# Matching an Arginine-Centered Strand on Terminase B: A Mutation-by-Mutation Walkthrough

The target here is Terminase B from *Methyloceanibacter marginalis*, and the sequence shown may be just one domain of it. Terminases are best known as the motors that package viral DNA into capsids.

Target sequence: MDADVSWQKAWAESRDDPLRFVTGVLGAQPEPWQSQALEAIGKHDRVSIRSGHGVGKTTLQAWLVLWFMLTRSSCKIPVAANSQSQLRDTIWPEIAKWHRKLPAPLREKIEVQAERVVLLTNPEGSFAVRRTASKDNPEALQGFHADNLLFLIDEASGIDDVVFEVGLGALSRPARRLS

The binder is a 63-residue minibinder. Starting design: MDYSEDFKLIIQLEDGKISEEEFYRRIDELNRKLGRDVKYKVMQTPGLTIVQNEDFVVIDINI

Modelled complex:
Amino acid sequence: MDADVSWQKAWAESRDDPLRFVTGVLGAQPEPWQSQALEAIGKHDRVSIRSGHGVGKTTLQAWLVLWFMLTRSSCKIPVAANSQSQLRDTIWPEIAKWHRKLPAPLREKIEVQAERVVLLTNPEGSFAVRRTASKDNPEALQGFHADNLLFLIDEASGIDDVVFEVGLGALSRPARRLS
Amino acid sequence: MDYSEDFKLIIQLEDGKISEEEFYRRIDELNRKLGRDVKYKVMQTPGLTIVQNEDFVVIDINI
């Protein structure tokens, strides 16, 4: 049907355009700030987002995981947060939610596991993995090597501030808040 | 490149402590002092400030 062809075109055009993937493949309606963030991530290797708590960064993280995995032949995506409960109870369930909203041919390529999200055709070479990490213990993010590498780092920087950092490309170092 | 002083100015801009005009003026001064030519683009709308250069984008959300 025409909708199936439409998502296929959006998918084909979305390697460097995560906003195109989110709207055209996932059928989501991002808020204005999410659209600006997605545009920035498609154009820049390092994006840092400063916010208060509860602004909806979890959905953005879930979108980025699925976008990156489905637009690269292989990739590694360390998803870091201050606690395993945040990863288990917010980030991973949101990934599972949006996984179910993918067109069936794409949904069947991805498996959401307890500790990983894997591309089934290459589970050892293409996955997202959850990690606890903090600025006092950055070692959890060392050692990731891949042709396509995306770091998603969510850390509290104060009582009222949260910084979410995105690092794209072949960088071996995680992106961090620029302050 | 070391952006430590830039980020102090970016935070002041995000917090509304300096204007966009004052931000650019201080960046121009910092460029001269450090012998560099870093160019910034600033976008502010209610609840959202975006500051970018060739190396990074910073987004501040207050909604």
């Amino acid at each position: 049907m025409d909708a199936d062809v439409s998502w296929q075109k959006a998918w084909a055009e979305s390697r460097d355009d995560p906003l195109r993937f989110v709207t055209g493949v996932l059928g989501a309606q991002p808020e204005p700030w999410q659209s600006q963030a997605l545009e920035a991530i498609g154009k820049h290797d390092r994006v840092s987002i400063r916010s208060g708590h509860g602004v909806g960064k979890t959905t953005l993280q879930a979108w980025l995981v699925l976008w990156f995995m489905l637009t690269r032949s292989s990739c590694k995506i360390p998803v870091a947060a201050n606690s395993q409960s945040q990863l288990r109870d917010t980030i991973w369930p949101e990934i599972a939610k949006w996984h179910r909203k993918l067109p069936a041919p794409l949904r069947e390529k991805i498996e959401v596991q307890a500790e990983r999200v894997v591309l089934l055709t290459n589970p050892e070479g293409s996955f997202a993995v959850r990690r606890t990490a903090s600025k006092d213990n950055p070692e959890a993010l060392q050692g990731f090597h891949a042709d396509n590498l995306l770091f998603l780092i969510d850390e509290a920087s104060g009582i009222d501030d949260v910084v979410f950092e995105v690092g794209l490309g072949a960088l071996s170092r995680p992106a961090r808040r620029l302050s | 490149m070391d952006y430590s002083e830039d980020f102090k100015l970016i935070i002041q801009l995000e917090d509304g402590k300096i204007s966009e005009e004052e931000f650019y003026r201080r960046i121009d001064e910092l460029n001269r002092k450090l012998g560099r030519d870093v160019k910034y683009k600033v976008m502010q709308t209610p609840g959202l400030t975006i500051v970018q250069n060739e190396d990074f984008v910073v987004i501040d959300i207050n909604i």

The chemical problem is a mixed surface. The target offers a strand, Arg46 to Ser51, whose backbone can pair with a binder strand. Around it lie greasy patches (Trp33, Ala37, Ala40 and Ile41 on one side, Phe164, Leu168 and Leu171 on another), and charge is scattered among them: Arg46 and Arg50 are positive, Asp161 and Glu165 negative. A binder has to bury oil, answer charge and keep its strand in register, all at once.

The starting design meets the target strand with its own third strand. Binder Val57, Ile59 and Ile61 make backbone hydrogen bonds there while their side chains cover nonpolar surface. Binder Phe7 and Phe56 reach target Leu178, and binder Glu14, Asp15 and Asp60 all form salt bridges with target Arg50.

Both the structures and the verdicts below, better or poorer, come from computation; no experiment has checked them. Each design is compared with the current lead, which at first is the starting design.

## Q52T/I59F

These mutations both fall on binder strands. Gln52 sits at the edge of target His44, while Ile59 is central, covering target Ala37 and Ile49 and pairing through its backbone with Ser48 and Arg50. The double mutant is a much poorer predicted binder, so the current lead stays. The model can't place either new side chain reliably. Phe is bulkier than Ile, which may not suit the space beside Ala37 and Ile49, but the Thr52 change came along too and shares any blame.

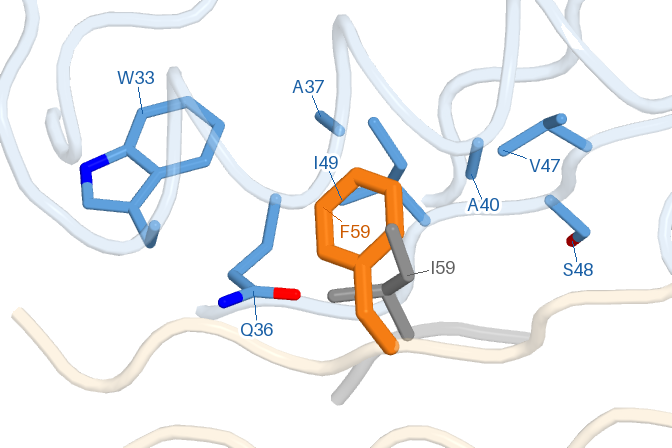
Close-up of I59F laid onto the earlier design's pose, with the old side chain gray, the new one orange and target residues, including Ala37 and Ile49, blue. Throughout, dashed lines are the polar contacts of just the one model drawn; the discussion ignores those that don't recur across predictions.

## N53R/F56Y

Asn53 has only marginal contact with target His44. Phe56, on the third strand, rests against target Arg46 and Leu178. Changing both is computed to be strongly unfavorable, and the current lead is kept. Neither replacement settles into a dependable position. Tyr differs from Phe by one polar hydroxyl, which might sit poorly against Leu178, and Arg53 adds positive charge near a site that already has Arg46. The pair can't be separated.

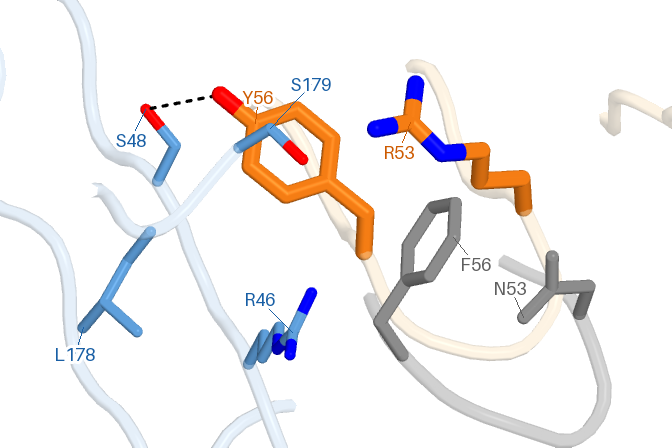
Close-up of F56Y and N53R, with target Arg46, Ser48, Leu178 and Ser179 drawn.

## F7W/I61T

Phe7 is on the binder's first helix, against target Leu178 and Ser179. Ile61 is near the end of the third strand, where it covers Trp33, Ile49 and Ser51 and its backbone bonds to Arg50. This design is a poorer predicted binder than the current lead, which carries on unchanged. The new contacts are not modelled with confidence. Thr is smaller and more polar than Ile, so less oil probably faces Trp33 and Ile49. How much Trp7 contributes is unknown.

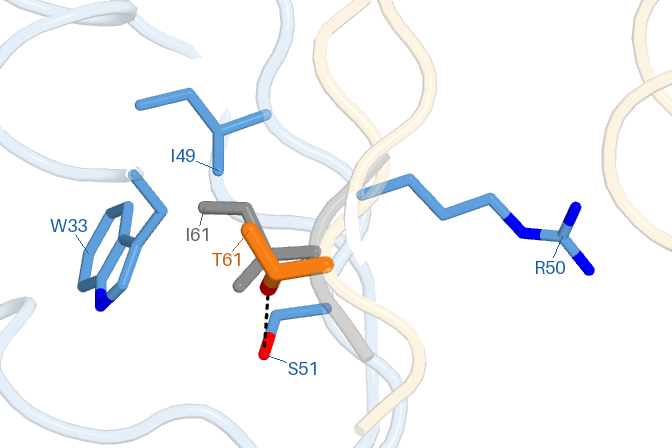
Close-up of I61T, with target Trp33, Ile49, Arg50 and Ser51 drawn.

## F7N/I61F

The same two binder positions change again, now with a polar residue on the helix and a larger aromatic on the strand. Together they are expected to hurt, by a plain margin, and the current lead remains. Once more, the model gives no trustworthy placement for either residue. Asn7 gives up the greasy ring that met Leu178, a likely cost. Phe61 keeps the oil but adds bulk, so Ile61 may be matched to its pocket by size as well as by polarity.

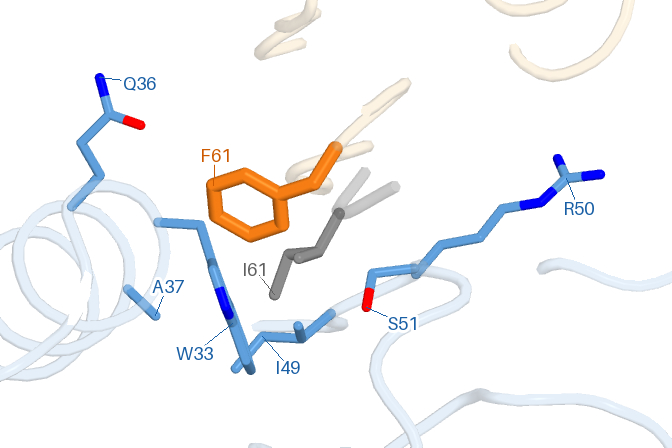
Close-up of I61F, with target Trp33, Gln36, Ala37, Ile49, Arg50 and Ser51 drawn.

## L48F/I61N

Leu48, on the second strand, shares target Trp33 with Ile61. Replacing them with Phe and Asn gives a poorer predicted binder, and the current lead holds. The new side chains lack a well-defined pose. Asn61 puts a polar amide where Ile covered Trp33 and Ile49, which plausibly weakens that patch. Phe48 is still hydrophobic, and its separate effect can't be read from this pair.

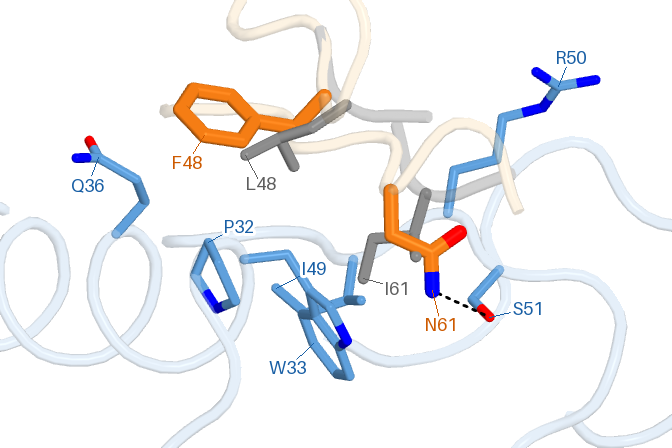
Close-up of I61N and L48F, with target Pro32, Trp33, Gln36, Ile49, Arg50 and Ser51 drawn.

## N53L/F56I

This design returns to Asn53 and Phe56, this time with aliphatic side chains at both. It is computed to be unfavorable by a wide margin, so nothing is carried forward. The positions of Leu53 and Ile56 are uncertain in the model. Ile is greasy but has no aromatic ring, so hydrophobicity alone may not replace what Phe56 offers Arg46 and Leu178. Leu53 may matter as well.

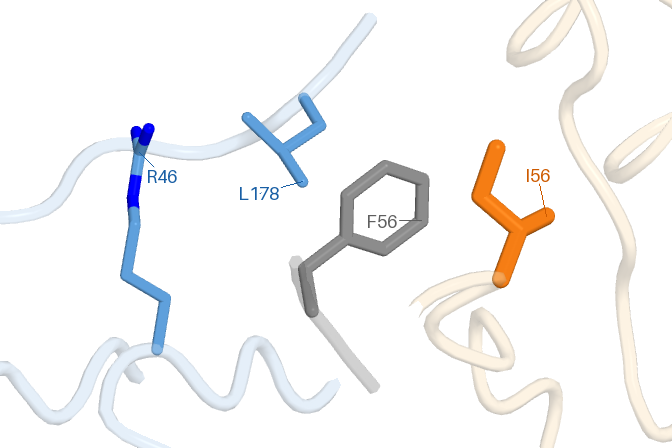
Close-up of F56I laid onto the earlier design's pose, with target Arg46 and Leu178 drawn.

## V57W/I59Q

Both mutations strike the pairing strand. Val57 covers target Ala40 and His44 and bonds through its backbone to Arg46 and Ser48; Ile59 does similar work one step along. The result is a much poorer predicted binder, and the current lead stands. Neither residue is placed with any certainty. Trp is far larger than Val, and Gln brings polarity to the spot facing Ala37 and Ile49. Either could disturb the strand, and the data don't say which does.

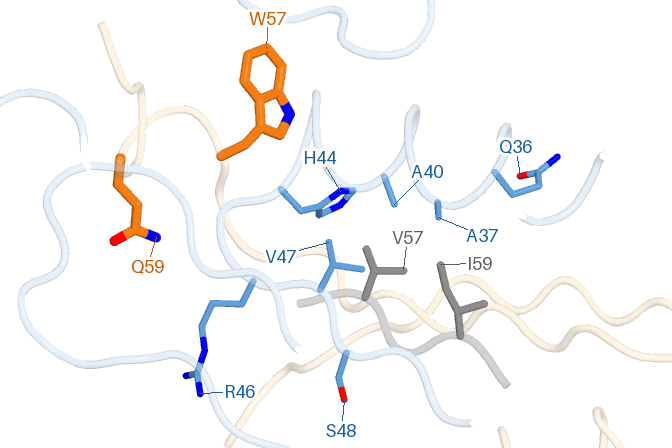
Close-up of V57W and I59Q laid onto the earlier design's pose, with target Gln36, Ala37, Ala40, His44, Arg46, Val47 and Ser48 drawn.

## F7Y/D55L

Tyr replaces Phe7 on the first helix, and Leu replaces Asp55, a loop residue with slight contact to target Arg46. The combination is expected to hurt, and the current lead is retained. The model is unsure where both side chains go. Removing Asp55 takes a negative charge away from the neighborhood of Arg46, a plausible loss, while Tyr7 adds a hydroxyl where Phe met Leu178.

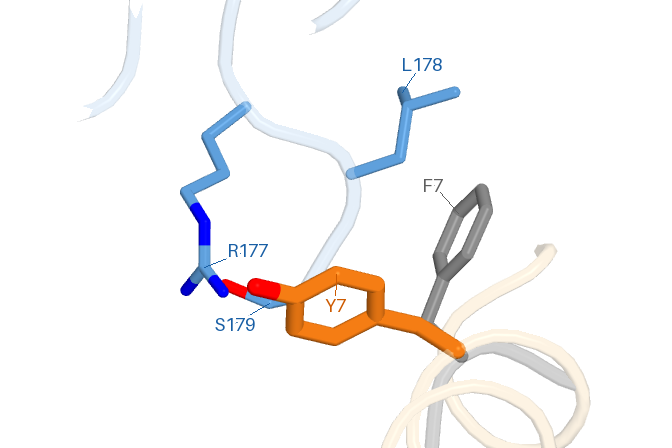
Close-up of F7Y laid onto the earlier design's pose, with target Arg177, Leu178 and Ser179 drawn.

## E14F/D15N

Here two acids on the first helix are replaced, both of them salt-bridged to target Arg50. The double mutant is a far better predicted binder and becomes the current lead. Phe14 now lies against Arg50 and Phe164, and Asn15 hydrogen-bonds to Arg50 and Asp161. The whole pose shifts: binder Phe7 trades Leu178 and Ser179 for Leu168 and Gly169, Ile11 gains Asp161, and Ile50 leaves Gln36. One likely factor is that Asn15, unlike Asp, isn't repelled by Asp161, while Asp60 still answers Arg50. The two mutations' shares remain unknown.

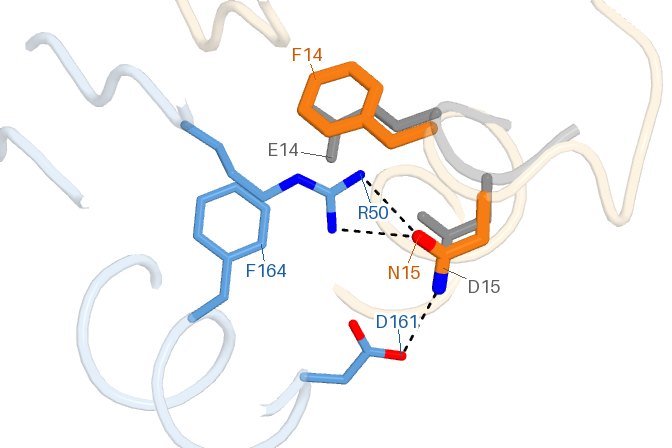
Close-up of E14F and D15N with the old binder laid onto the new pose, and target Arg50, Asp161 and Phe164 drawn.

## Q52G/F56Q

In the new lead, Gln52 hydrogen-bonds to target His44, and Phe56 covers Arg46 and Leu171. Gly and Gln in their places make a much poorer predicted binder, and the current lead is unchanged. No reliable pose emerges for either. Gly has no side chain to offer His44, and Gln56 swaps an aromatic ring for a polar amide beside Leu171. Both losses probably count.

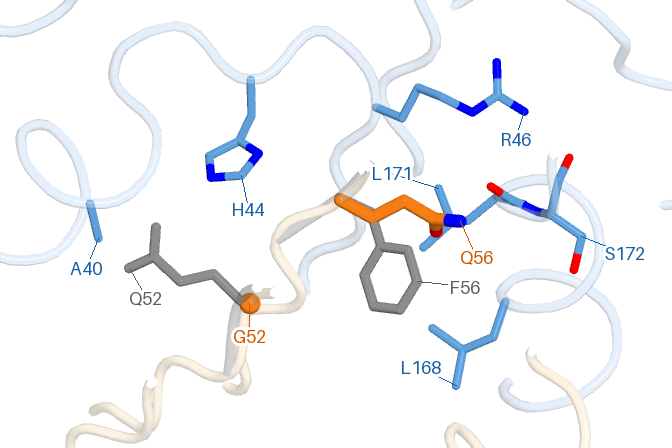
Close-up of F56Q and Q52G laid onto the earlier design's pose, with target Ala40, His44, Arg46, Leu168, Leu171 and Ser172 drawn.

## I11K/F56D

Ile11, on the first helix, nestles among target Asp161, Phe164, Glu165 and Leu168. Lys there could in principle answer the acids, while Asp56 would face Arg46. The design is nonetheless computed to be strongly unfavorable, and the current lead survives. The model doesn't settle on a position for either residue. A fair inference is that charge is a poor substitute for oil against Phe164, Leu168 and Leu171, though the two changes are not isolated.

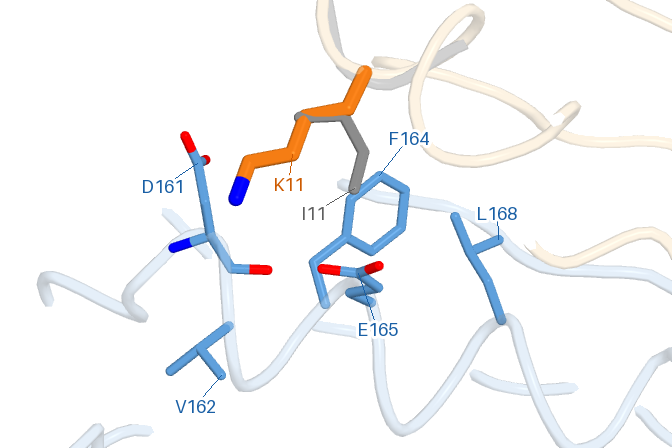
Close-up of I11K laid onto the earlier design's pose, with target Asp161, Val162, Phe164, Glu165 and Leu168 drawn.

## L48K/I50F

These second-strand mutations face the target's Trp33 to Ala40 helix. The pair is a much poorer predicted binder, and the current lead stays in place. Oddly, local contact grows: Lys48 lies more firmly against Trp33 and Gln36 than Leu did, and Phe50 adds Gln36 and Ala37 to Ala40. Elsewhere, Val57 loses Ile41 and Ile59 loses Ala37, while Asp60 moves away from like-charged Glu155. Those losses may contribute, but the contacts don't fully explain so large a drop.

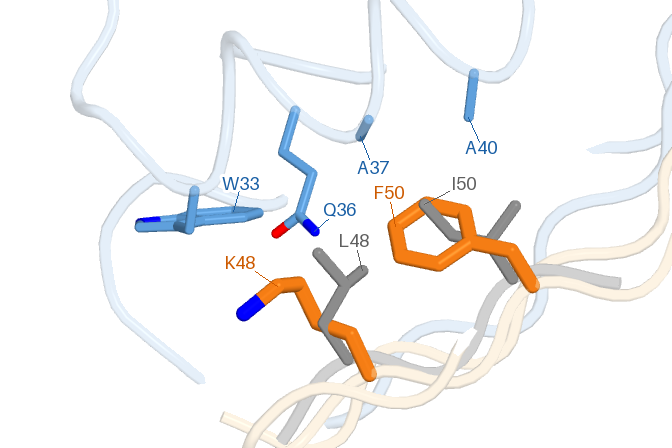
Close-up of I50F and L48K, with target Trp33, Gln36, Ala37 and Ala40 drawn.

## V58F/D60A

Val58 touches target Leu168, and Asp60 holds a salt bridge with Arg50 despite lying near like-charged Glu155. Changing them to Phe and Ala is expected to hurt badly, so the current lead is kept. The binder adopts a different pose, in which Phe58 reaches Phe151, Ile153, Phe164 and Leu168, and Ala60 only grazes Ile153 and Ala156. Extra greasy contact evidently doesn't rescue the design. Losing Asp60's charge pairing with Arg50 is a reasonable suspect, but Phe58 could equally be behind the change.

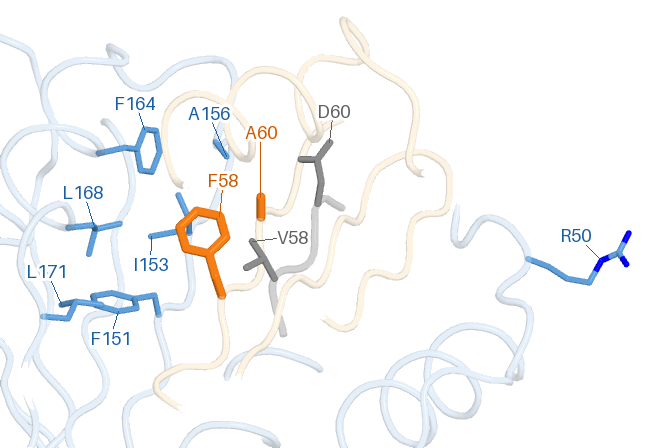
Close-up of V58F and D60A, with target Arg50, Phe151, Ile153, Ala156, Phe164, Leu168 and Leu171 drawn.

## L30A/E54D

Leu30 is on the binder's second helix and Glu54 in a loop; neither has a lasting contact with the target. This design is a better predicted binder and takes over as the current lead. Ala30 still makes no steady contact, and Asp54 comes just within reach of His44. The clearest gain is elsewhere: binder Lys8 now forms a salt bridge with target Glu165. That opposite-charge pair may help, but how these mutations would bring it about isn't visible in the contacts.

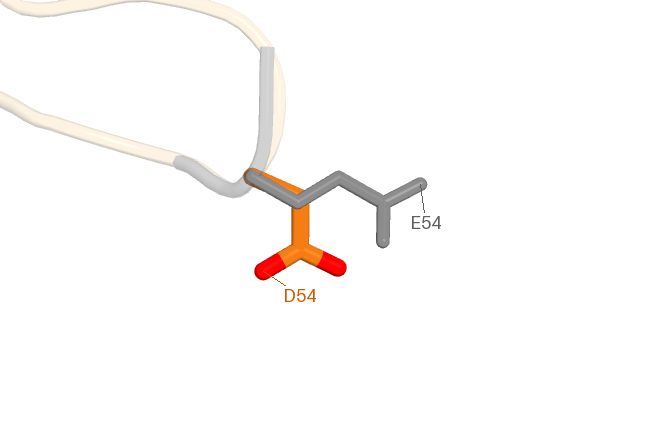
Close-up of E54D, where no target residue is close enough to be drawn.

## V58T/I61Q

Val58 touches target Ser48 and Leu168; Ile61 covers Trp33, Ile49, Ser51 and Lys57. With Thr and Gln there, the design is a much poorer predicted binder, and the current lead holds its place. Thr58 loses Leu168. Gln61 keeps its backbone bonds to Arg50 and Gly52 and gains a hydrogen bond to Ser51, but gives up Ile49 and Lys57. The pose also shifts, returning Phe7 to Leu178 and breaking the Lys8 to Glu165 salt bridge. One new hydrogen bond probably doesn't repay the lost nonpolar contact.

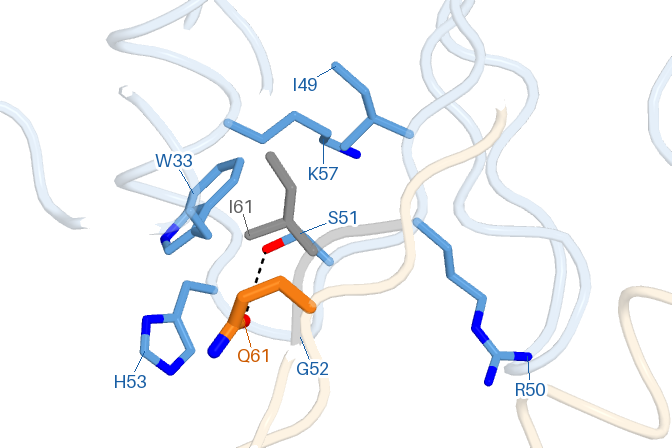
Close-up of I61Q, with target Trp33, Ile49, Arg50, Ser51, Gly52, His53 and Lys57 drawn.

## The best design

The best design overall is the one that added L30A/E54D on top of E14F/D15N. It is a far better predicted binder than the starting design, and its modelled interface is confident.

Final design: MDYSEDFKLIIQLFNGKISEEEFYRRIDEANRKLGRDVKYKVMQTPGLTIVQNDDFVVIDINI

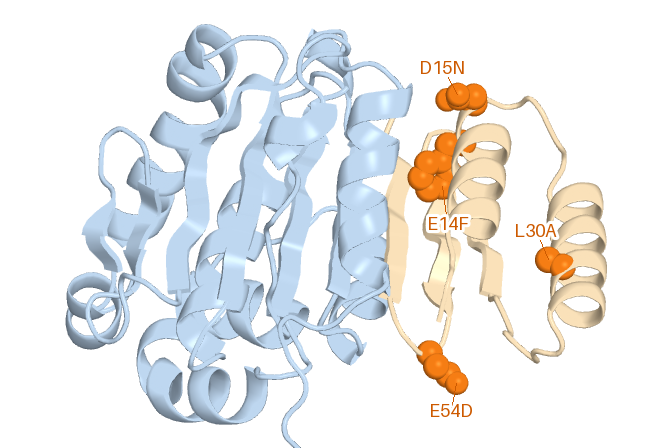
The whole final complex, with the target pale blue, the binder pale orange and the side chains that differ from the start shown as orange spheres.

## What this target wants from a binder

Most of these lessons come from paired mutations, so they describe what the predictions favor rather than proven rules for single residues.

The third strand carries the interface. Val57, Ile59 and Ile61 pair with the target strand and cover the nonpolar surface from Trp33 to Ile49. The predictions favor medium-sized aliphatic side chains here: every bulkier or more polar replacement tried came in a losing pair. Val58 looks similarly restricted, with both Phe and Thr in poor company. At position 56, Phe is favored against Arg46 and Leu171; Tyr, Ile, Gln and Asp all appear in much poorer designs.

The first helix wants mostly oil. Phe7 and Ile11 suit the Phe164 and Leu168 patch, and Phe14 with Asn15 beside Arg50 and Asp161 is the pair behind the largest predicted gain. Lys8 can usefully face Glu165.

Charge appears to work best when sparing and well placed. Asp60 is worth keeping opposite Arg50, but more acid around that arginine isn't clearly better. On the second strand, Leu48, Ile50 and Gln52 are best left alone on present evidence. Avoid putting polar or charged groups into the greasy patches, and don't trust added contact by itself: some designs gain it and are still predicted to bind far worse.